Fitting a nanobody to YceD

A tryptophan sits on a helix near the start of YceD, the large ribosomal RNA subunit accumulation protein of Pseudomonadota. Together with the loops nearby, it forms the site for the nanobody followed here. All structures and outcomes below are model-based predictions, untested by experiment.

The target sequence: MSGGLPTSIDPIWLADQETHLSGTIPLKRMTRLVAGCRSDAGEASVDLQFRSEPNGERRSVRGRIEASVETTCERCLESMTLPLVAEIDMVIVTPEQVSVMDEHEDLLVAEGPMVLSELAENELILAMPMIPMHPLDKCPASELLKEQGIEKEKGQDGAKAESPFAKLAELKRSDR

The starting nanobody: EVQLVESGGGLVQAGGSLRLSCVASGITLEDLSMAWYRQPPGNERDWVATIYDDYARYADSVKGRFTVSRDNAKNTLYLQMNSLEPEDTATYYCWDMDNDIWGQGTLVTVSS

Predicted starting complex, target first:
Amino acid sequence: MSGGLPTSIDPIWLADQETHLSGTIPLKRMTRLVAGCRSDAGEASVDLQFRSEPNGERRSVRGRIEASVETTCERCLESMTLPLVAEIDMVIVTPEQVSVMDEHEDLLVAEGPMVLSELAENELILAMPMIPMHPLDKCPASELLKEQGIEKEKGQDGAKAESPFAKLAELKRSDR
Amino acid sequence: EVQLVESGGGLVQAGGSLRLSCVASGITLEDLSMAWYRQPPGNERDWVATIYDDYARYADSVKGRFTVSRDNAKNTLYLQMNSLEPEDTATYYCWDMDNDIWGQGTLVTVSS
């Protein structure tokens, strides 16, 4: 047990017990999440409430999984801290129940025990933006653009051909 | 040193019964979450049963035929297997879920 959390869980059993899991998991144990990051320091927070309707007809889990990861801004190529929040609202089902679910609900398919950190890691990976970037007004590349009066327009990064450093090189060549 | 050692596997005819044992040394099984898994030839390990203290859950394929239990005085986890079918043929493993420790497995072969 680490950070007040069990290593492995059975979501069906937790739902039938209406367990509330609250605690932390070191990011060092989430190797897939942090593989492209600049650091594996820190922890993810987990706050999950399991529920069951009478007779086990509907089992669910709701809550949040949060972390901050140190990654690279794809605009300026400098370090950035990226907050990740995964909102959890899932129906817990067995594999046999998947084919009879007619609703468009998020499913947690539970056959046997699962590793809690892997569940949390999967949800955090899904929360990761495909292209991490600083907010434009807080990006170091934005400061260089402001020095030359370039900030008069925004939103030109859609189909750009080059990295953020292409904008920096442009600033060196001319005033804008 | 922490070890889990399974025993009790063997050859049995369909419809027969076997009882598997998993003896722990170096740890106390009481209060641990323990499980049985099985690996059919050429396949991945499949979950069979889990015991949490005195609460147990079973895979649908074995419900009503298999029973997991433990004897804390003997520090042993059991799997009672009744009404065995050829599809139950596999190497059976016990697993200490809390410490992530596996046994070496015991082979069960069910002939038709």

Numbering runs sequentially along each chain, with no antibody scheme. At the start, the binder's CDR2 residues Y52 and Y55 lie against that tryptophan, target W13, and Y52 also touches target D10. R57, also in CDR2, forms a salt bridge with D10, touches target I12 and hydrogen-bonds to the backbone of target E111. Framework W47 covers the target's E111–P113 loop, while W95 and M97 in CDR3 rest on P113. Each step makes replacements in the binder, always working from the best design so far, the current lead.

With T50→K, Y52→D and R57→Y, all in CDR2, the binder is predicted to bind far less avidly. No reliable pose emerges. T50 only grazed target P113, but the other replacements remove the salt bridge to target D10 and put a negative charge beside it, a plausible source of trouble.

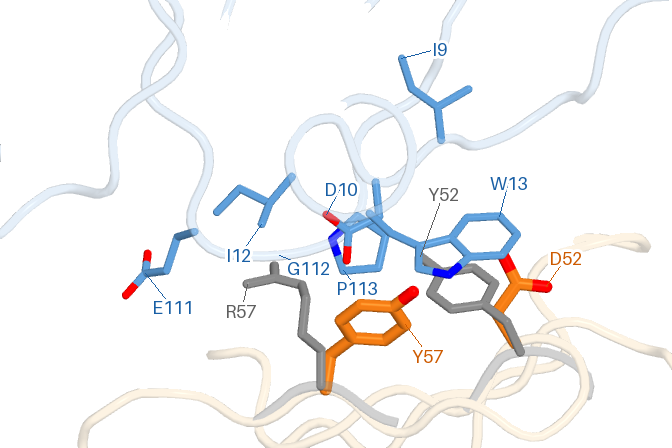
R57→Y and Y52→D laid onto the earlier pose near target D10, W13 and E111, with old side chains gray, new ones orange and target residues blue. In every panel, a dashed line is a polar contact in that particular model; the text follows the consensus of the predictions, so the two can differ.

If you make Y52→Q, R57→I and, in CDR3, D98→E, predicted binding drops sharply. The model cannot place this variant with confidence. D98 had no steady partner, but glutamine gives up the ring against target W13, and isoleucine cannot supply arginine's charge or side-chain hydrogen bonds.

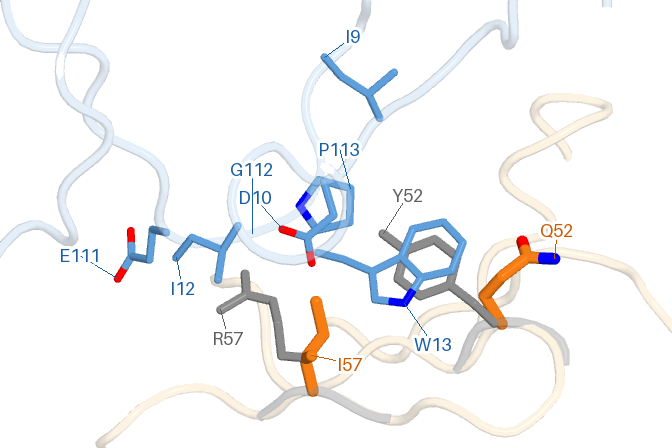
R57→I and Y52→Q laid onto the earlier pose beside target D10, I12 and W13.

For Y55→I, M97→L and D98→L, the predicted interface is far worse than the current lead's. The pose is again uncertain. Y55 and M97 packed against target W13 and P113, and their branched substitutes may fit less well, though the replacements cannot be judged separately.

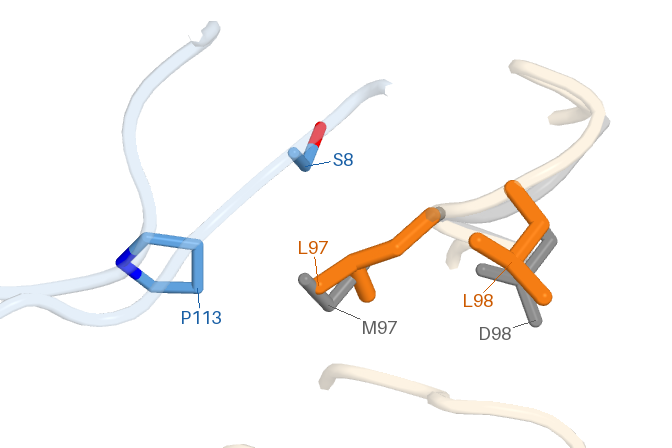
M97→L and D98→L laid onto the earlier pose near target S8 and P113.

With Y52→P and Y55→L, the binder's modelled hold loosens. Proline still meets target W13 but loses D10, and leucine finds no steady contact. Framework D60 also ends up near target E111, a pairing of like charges. Hydrophobicity alone seems a poor substitute for these tyrosines.

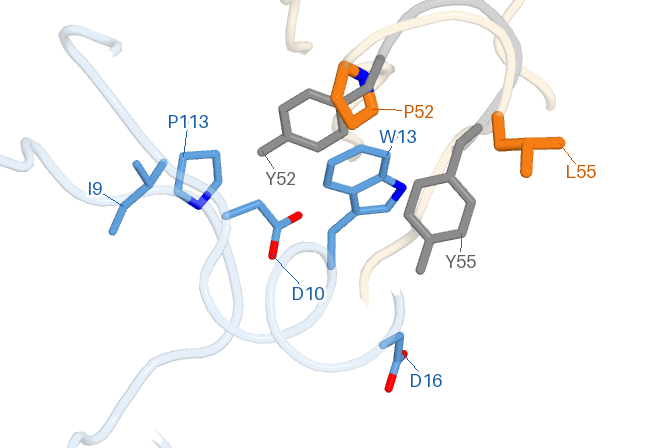
Y52→P and Y55→L with target D10, W13 and D16.

With Y55→R and W95→G, the binder is expected to bind much less avidly. No dependable pose remains. The rings that met target W13 and P113 disappear together, and either loss could matter.

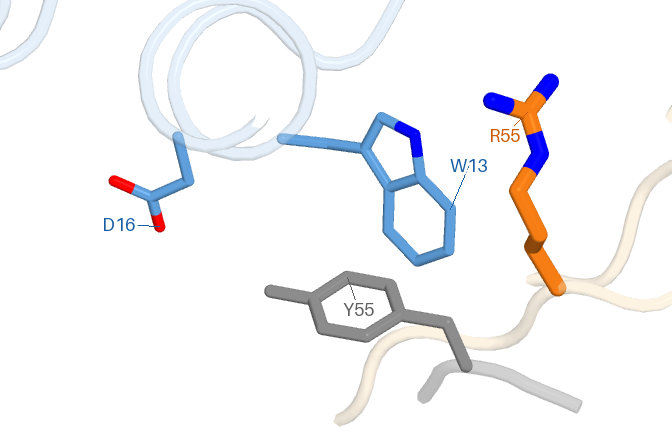
Y55→R with target W13 and D16.

Make W95→M and D98→N, and predicted binding goes up. Methionine gives up the packing on target P113 and only brushes S8, but previously idle position 98 now lies against target M1 and makes backbone hydrogen bonds with M1 and T7. Binder M97 gains a backbone bond to S8 and packing on I9, and binder D100 meets T7. Shedding bulk and charge may let CDR3 settle along the target's N-terminal stretch. Both replacements enter the lead.

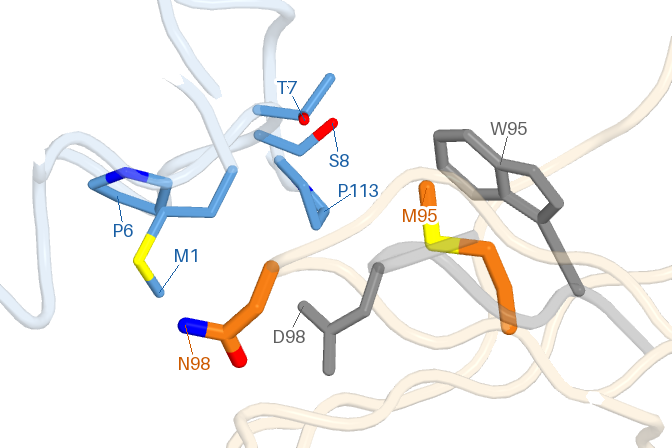
D98→N and W95→M near target M1, T7, S8 and P113.

The computed interface for T50→R and Y55→L is much poorer than the current lead's. It has no trustworthy pose. In the lead, T50 hydrogen-bonds to target D10 and packs on P113, a spot that may be too tight for arginine. Y55's ring is also taken away from target W13.

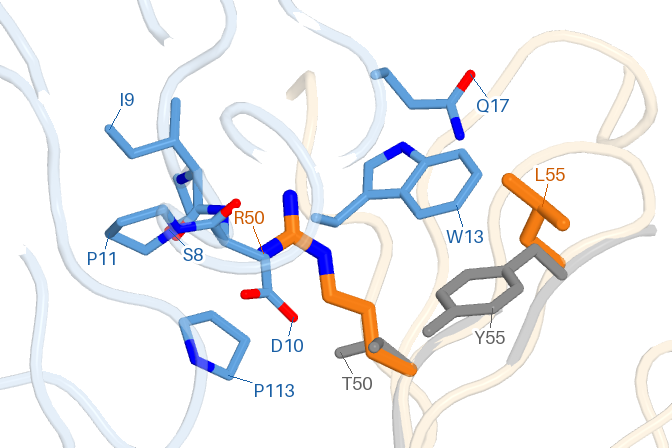
Y55→L and T50→R laid onto the earlier pose near target D10, W13 and P113.

With Y52→W and D100→I, the predicted grip weakens greatly. The model finds no convincing placement. Tryptophan lacks the hydroxyl with which Y52 probably bonded to target D10's backbone, and may crowd W13. Isoleucine meanwhile puts a nonpolar group beside target T7.

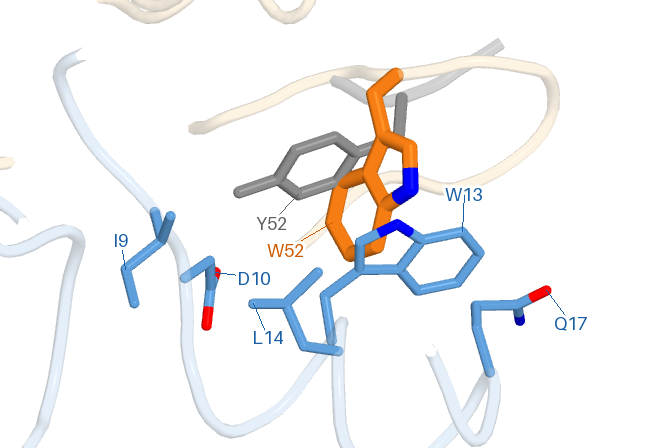
Y52→W laid onto the earlier pose beside target D10, W13 and Q17.

With Y52→G, D53→G and A59→K, all in CDR2, the binder is predicted to bind more avidly. Y52's contacts are sacrificed, and the glycines only skim target W13. In exchange, K59 forms a salt bridge with target E111 where alanine had no partner. Binder T50 now packs on D10, and Y55 hydrogen-bonds to W13 and D16. The new charge pair and a more pliable loop could both contribute, and all three replacements carry forward.

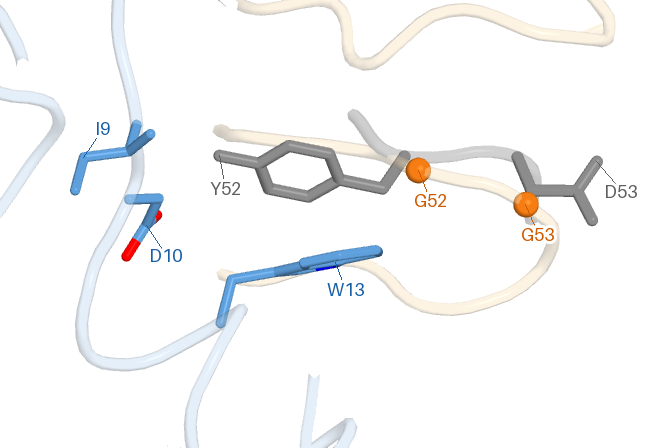
Y52→G and D53→G beside target I9, D10 and W13.

If you make R57→W and M97→S, expected binding falls steeply. The pose becomes unreliable. Tryptophan cannot form the salt bridge to target D10, and serine is probably too short to cover target S8, I9, D10 and P113 as methionine did.

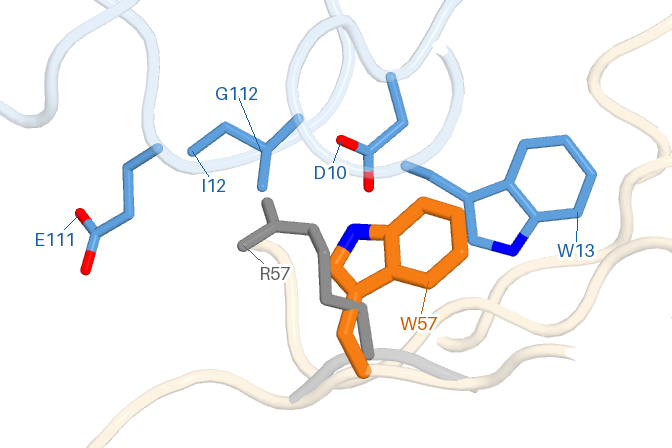
R57→W laid onto the earlier pose among target D10, I12, W13 and E111.

For A56→L in CDR2 and N98→S, the modelled interface is far worse than the current lead's. Serine keeps the backbone bonds but loses packing on target M1 and P6, while leucine loses alanine's light touch on W13. Binder S33 gains contact with W13, but Y55's hydrogen bond to it and R57's packing on it vanish. Keeping the CDR3 backbone bonds seems insufficient.

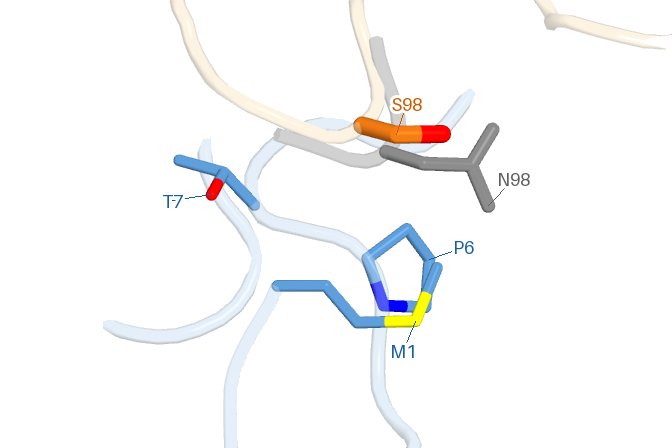
N98→S with target M1, P6 and T7.

With G52→M and R57→K, the computed hold slackens severely. No clear pose survives. Lysine keeps the charge, but may be unable to reach both target D10 and the E111 backbone as arginine's broad tip does. Added bulk at 52, beside target W13, could also be responsible.

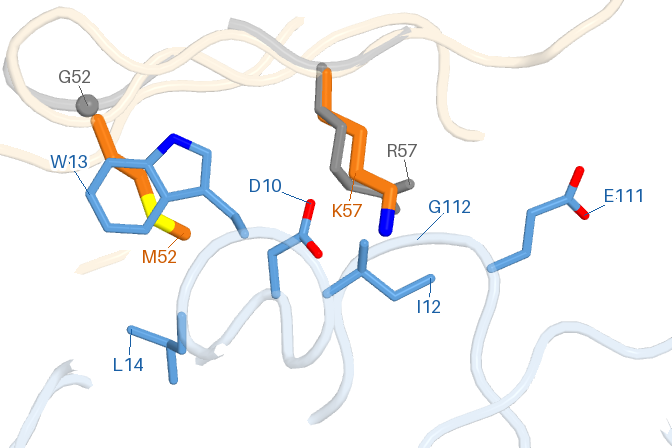
R57→K and G52→M laid onto the earlier pose near target D10, W13 and E111.

With G52→V and G53→R, the binder is predicted to bind about as before. Valine packs on target W13, which glycine only skimmed, and arginine hardly touches it. Against that, Y55 loses its bond to target D16, N98 loses its backbone bond to target M1, and framework D46 sits near the like-charged target E111. Gains and losses appear to cancel, and the lead keeps its glycines.

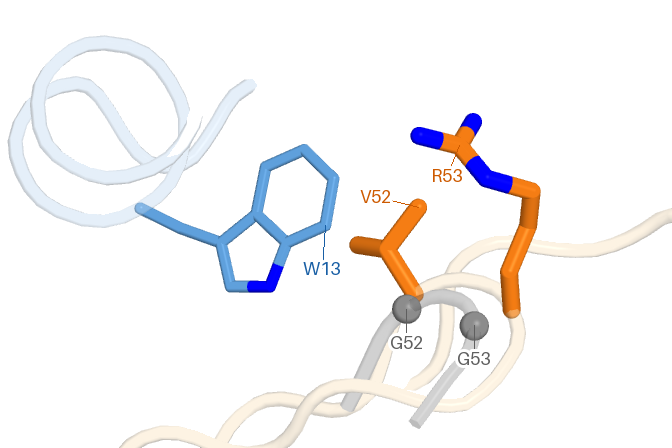
G52→V and G53→R next to target W13.

Make L32→I and S33→P in CDR1, and predicted binding rises. Neither position has a steady target contact before or after, though binder D100 gains a hydrogen bond to target S8. Proline might stiffen the loop, but the contacts do not really explain the result. This variant becomes the lead.

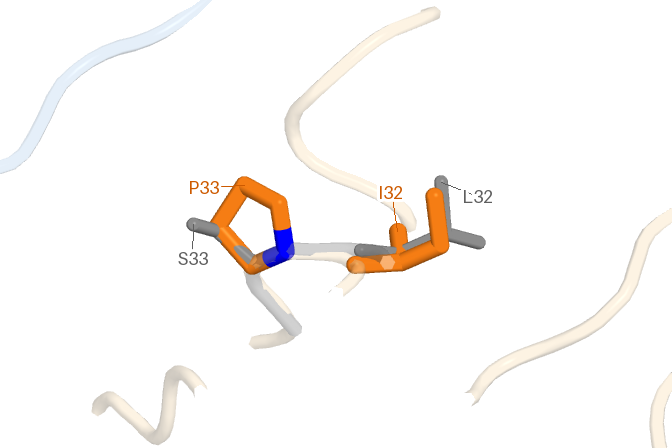
L32→I and S33→P, with no target residue close enough to be drawn.

The predicted interface for K59→A, N98→T and D100→N falls far short of the current lead's. The salt bridge to target E111 goes, threonine merely grazes P6 where N98 bonded to M1 and T7, and N100 stays on T7 without bonding to S8. Binder P33 reaches W13, but T50 loses D10 and W13. With so much lost, no single replacement can be blamed.

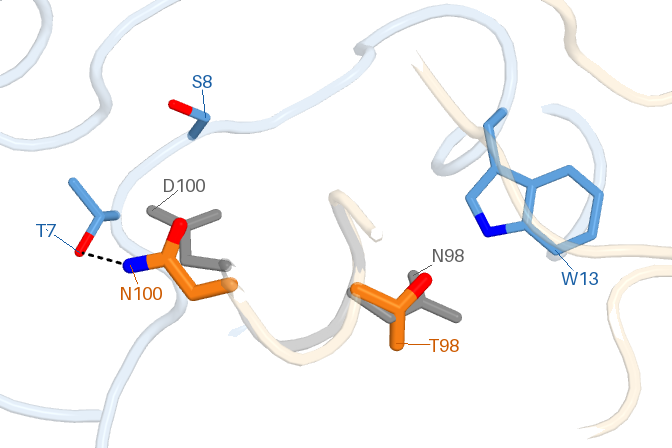
N98→T and D100→N near target T7, S8 and W13, with the old binder laid onto the new pose.

With R57→I and N98→A, the modelled hold loosens greatly. The binder shifts: I57 lies on target A110 and E111, and A98 moves from the N-terminus to W13. Binder I32 and P33 also meet W13, and binder D54 pairs with target R59, while T50 leaves D10 and framework Y37 leaves P113. The replaced residues probably helped fix the original orientation.

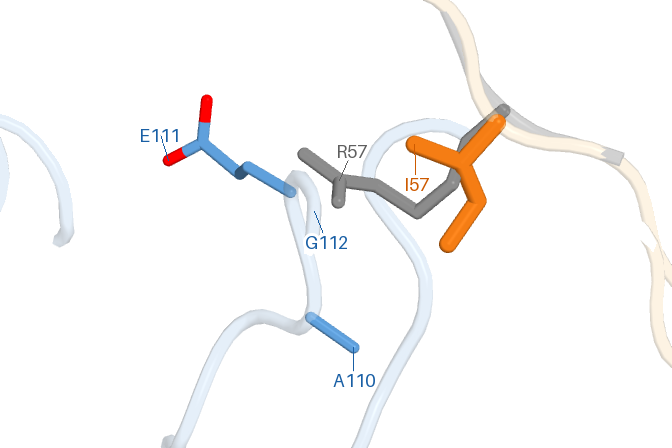
R57→I with target A110, E111 and G112, the old binder laid onto the new pose.

With K59→A and N98→D, the binder is expected to bind far less avidly. Aspartate keeps asparagine's contacts with target M1 and T7, and binder P33 picks up W13, but the salt bridge to E111 and D100's bond to S8 disappear. That suggests K59 matters, although the restored charge at 98 may cost something too.

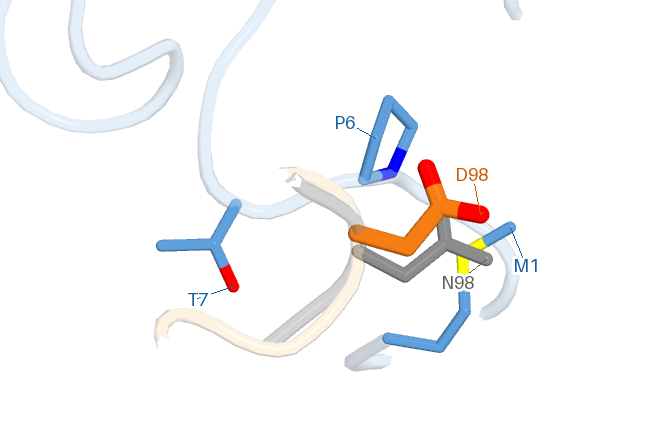
N98→D with target M1, P6 and T7.

The best design overall carries L32→I, S33→P, Y52→G, D53→G, A59→K, W95→M and D98→N. It has a confidently modelled interface and is predicted to bind far better than the starting nanobody.

Its sequence: EVQLVESGGGLVQAGGSLRLSCVASGITLEDIPMAWYRQPPGNERDWVATIGGDYARYKDSVKGRFTVSRDNAKNTLYLQMNSLEPEDTATYYCMDMNNDIWGQGTLVTVSS

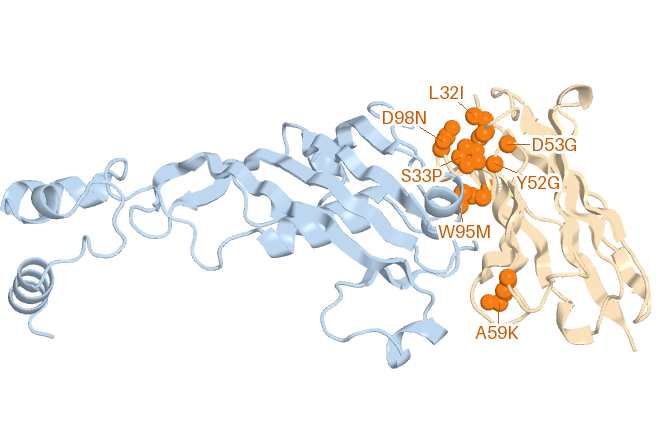
The final complex, target pale blue and binder pale orange, with side chains that differ from the start as orange spheres.

The predictions favor a binder that meets this target's acidic residues with well-placed partners: arginine at 57 and a small hydrogen-bonding threonine at 50 for target D10, and lysine at 59 for target E111. They favor tyrosine at 55 against target W13, D16 and Q17, and the framework aromatics Y37 and W47, never varied here, over P113. Along the target's N-terminal stretch, they favor a flexible hydrophobic methionine at 97, neutral asparagine at 98 and aspartate at 100 to bond with S8, with the CDR3 backbone pairing with the target's. Glycines at 52 and 53 suit the site, and valine with arginine is tolerated.

The predictions argue against replacing R57, even with lysine, removing Y55's ring, putting long charged side chains at 50, or undoing K59 and N98. Because replacements always came in groups, these preferences are firmer for the combinations than for any one residue.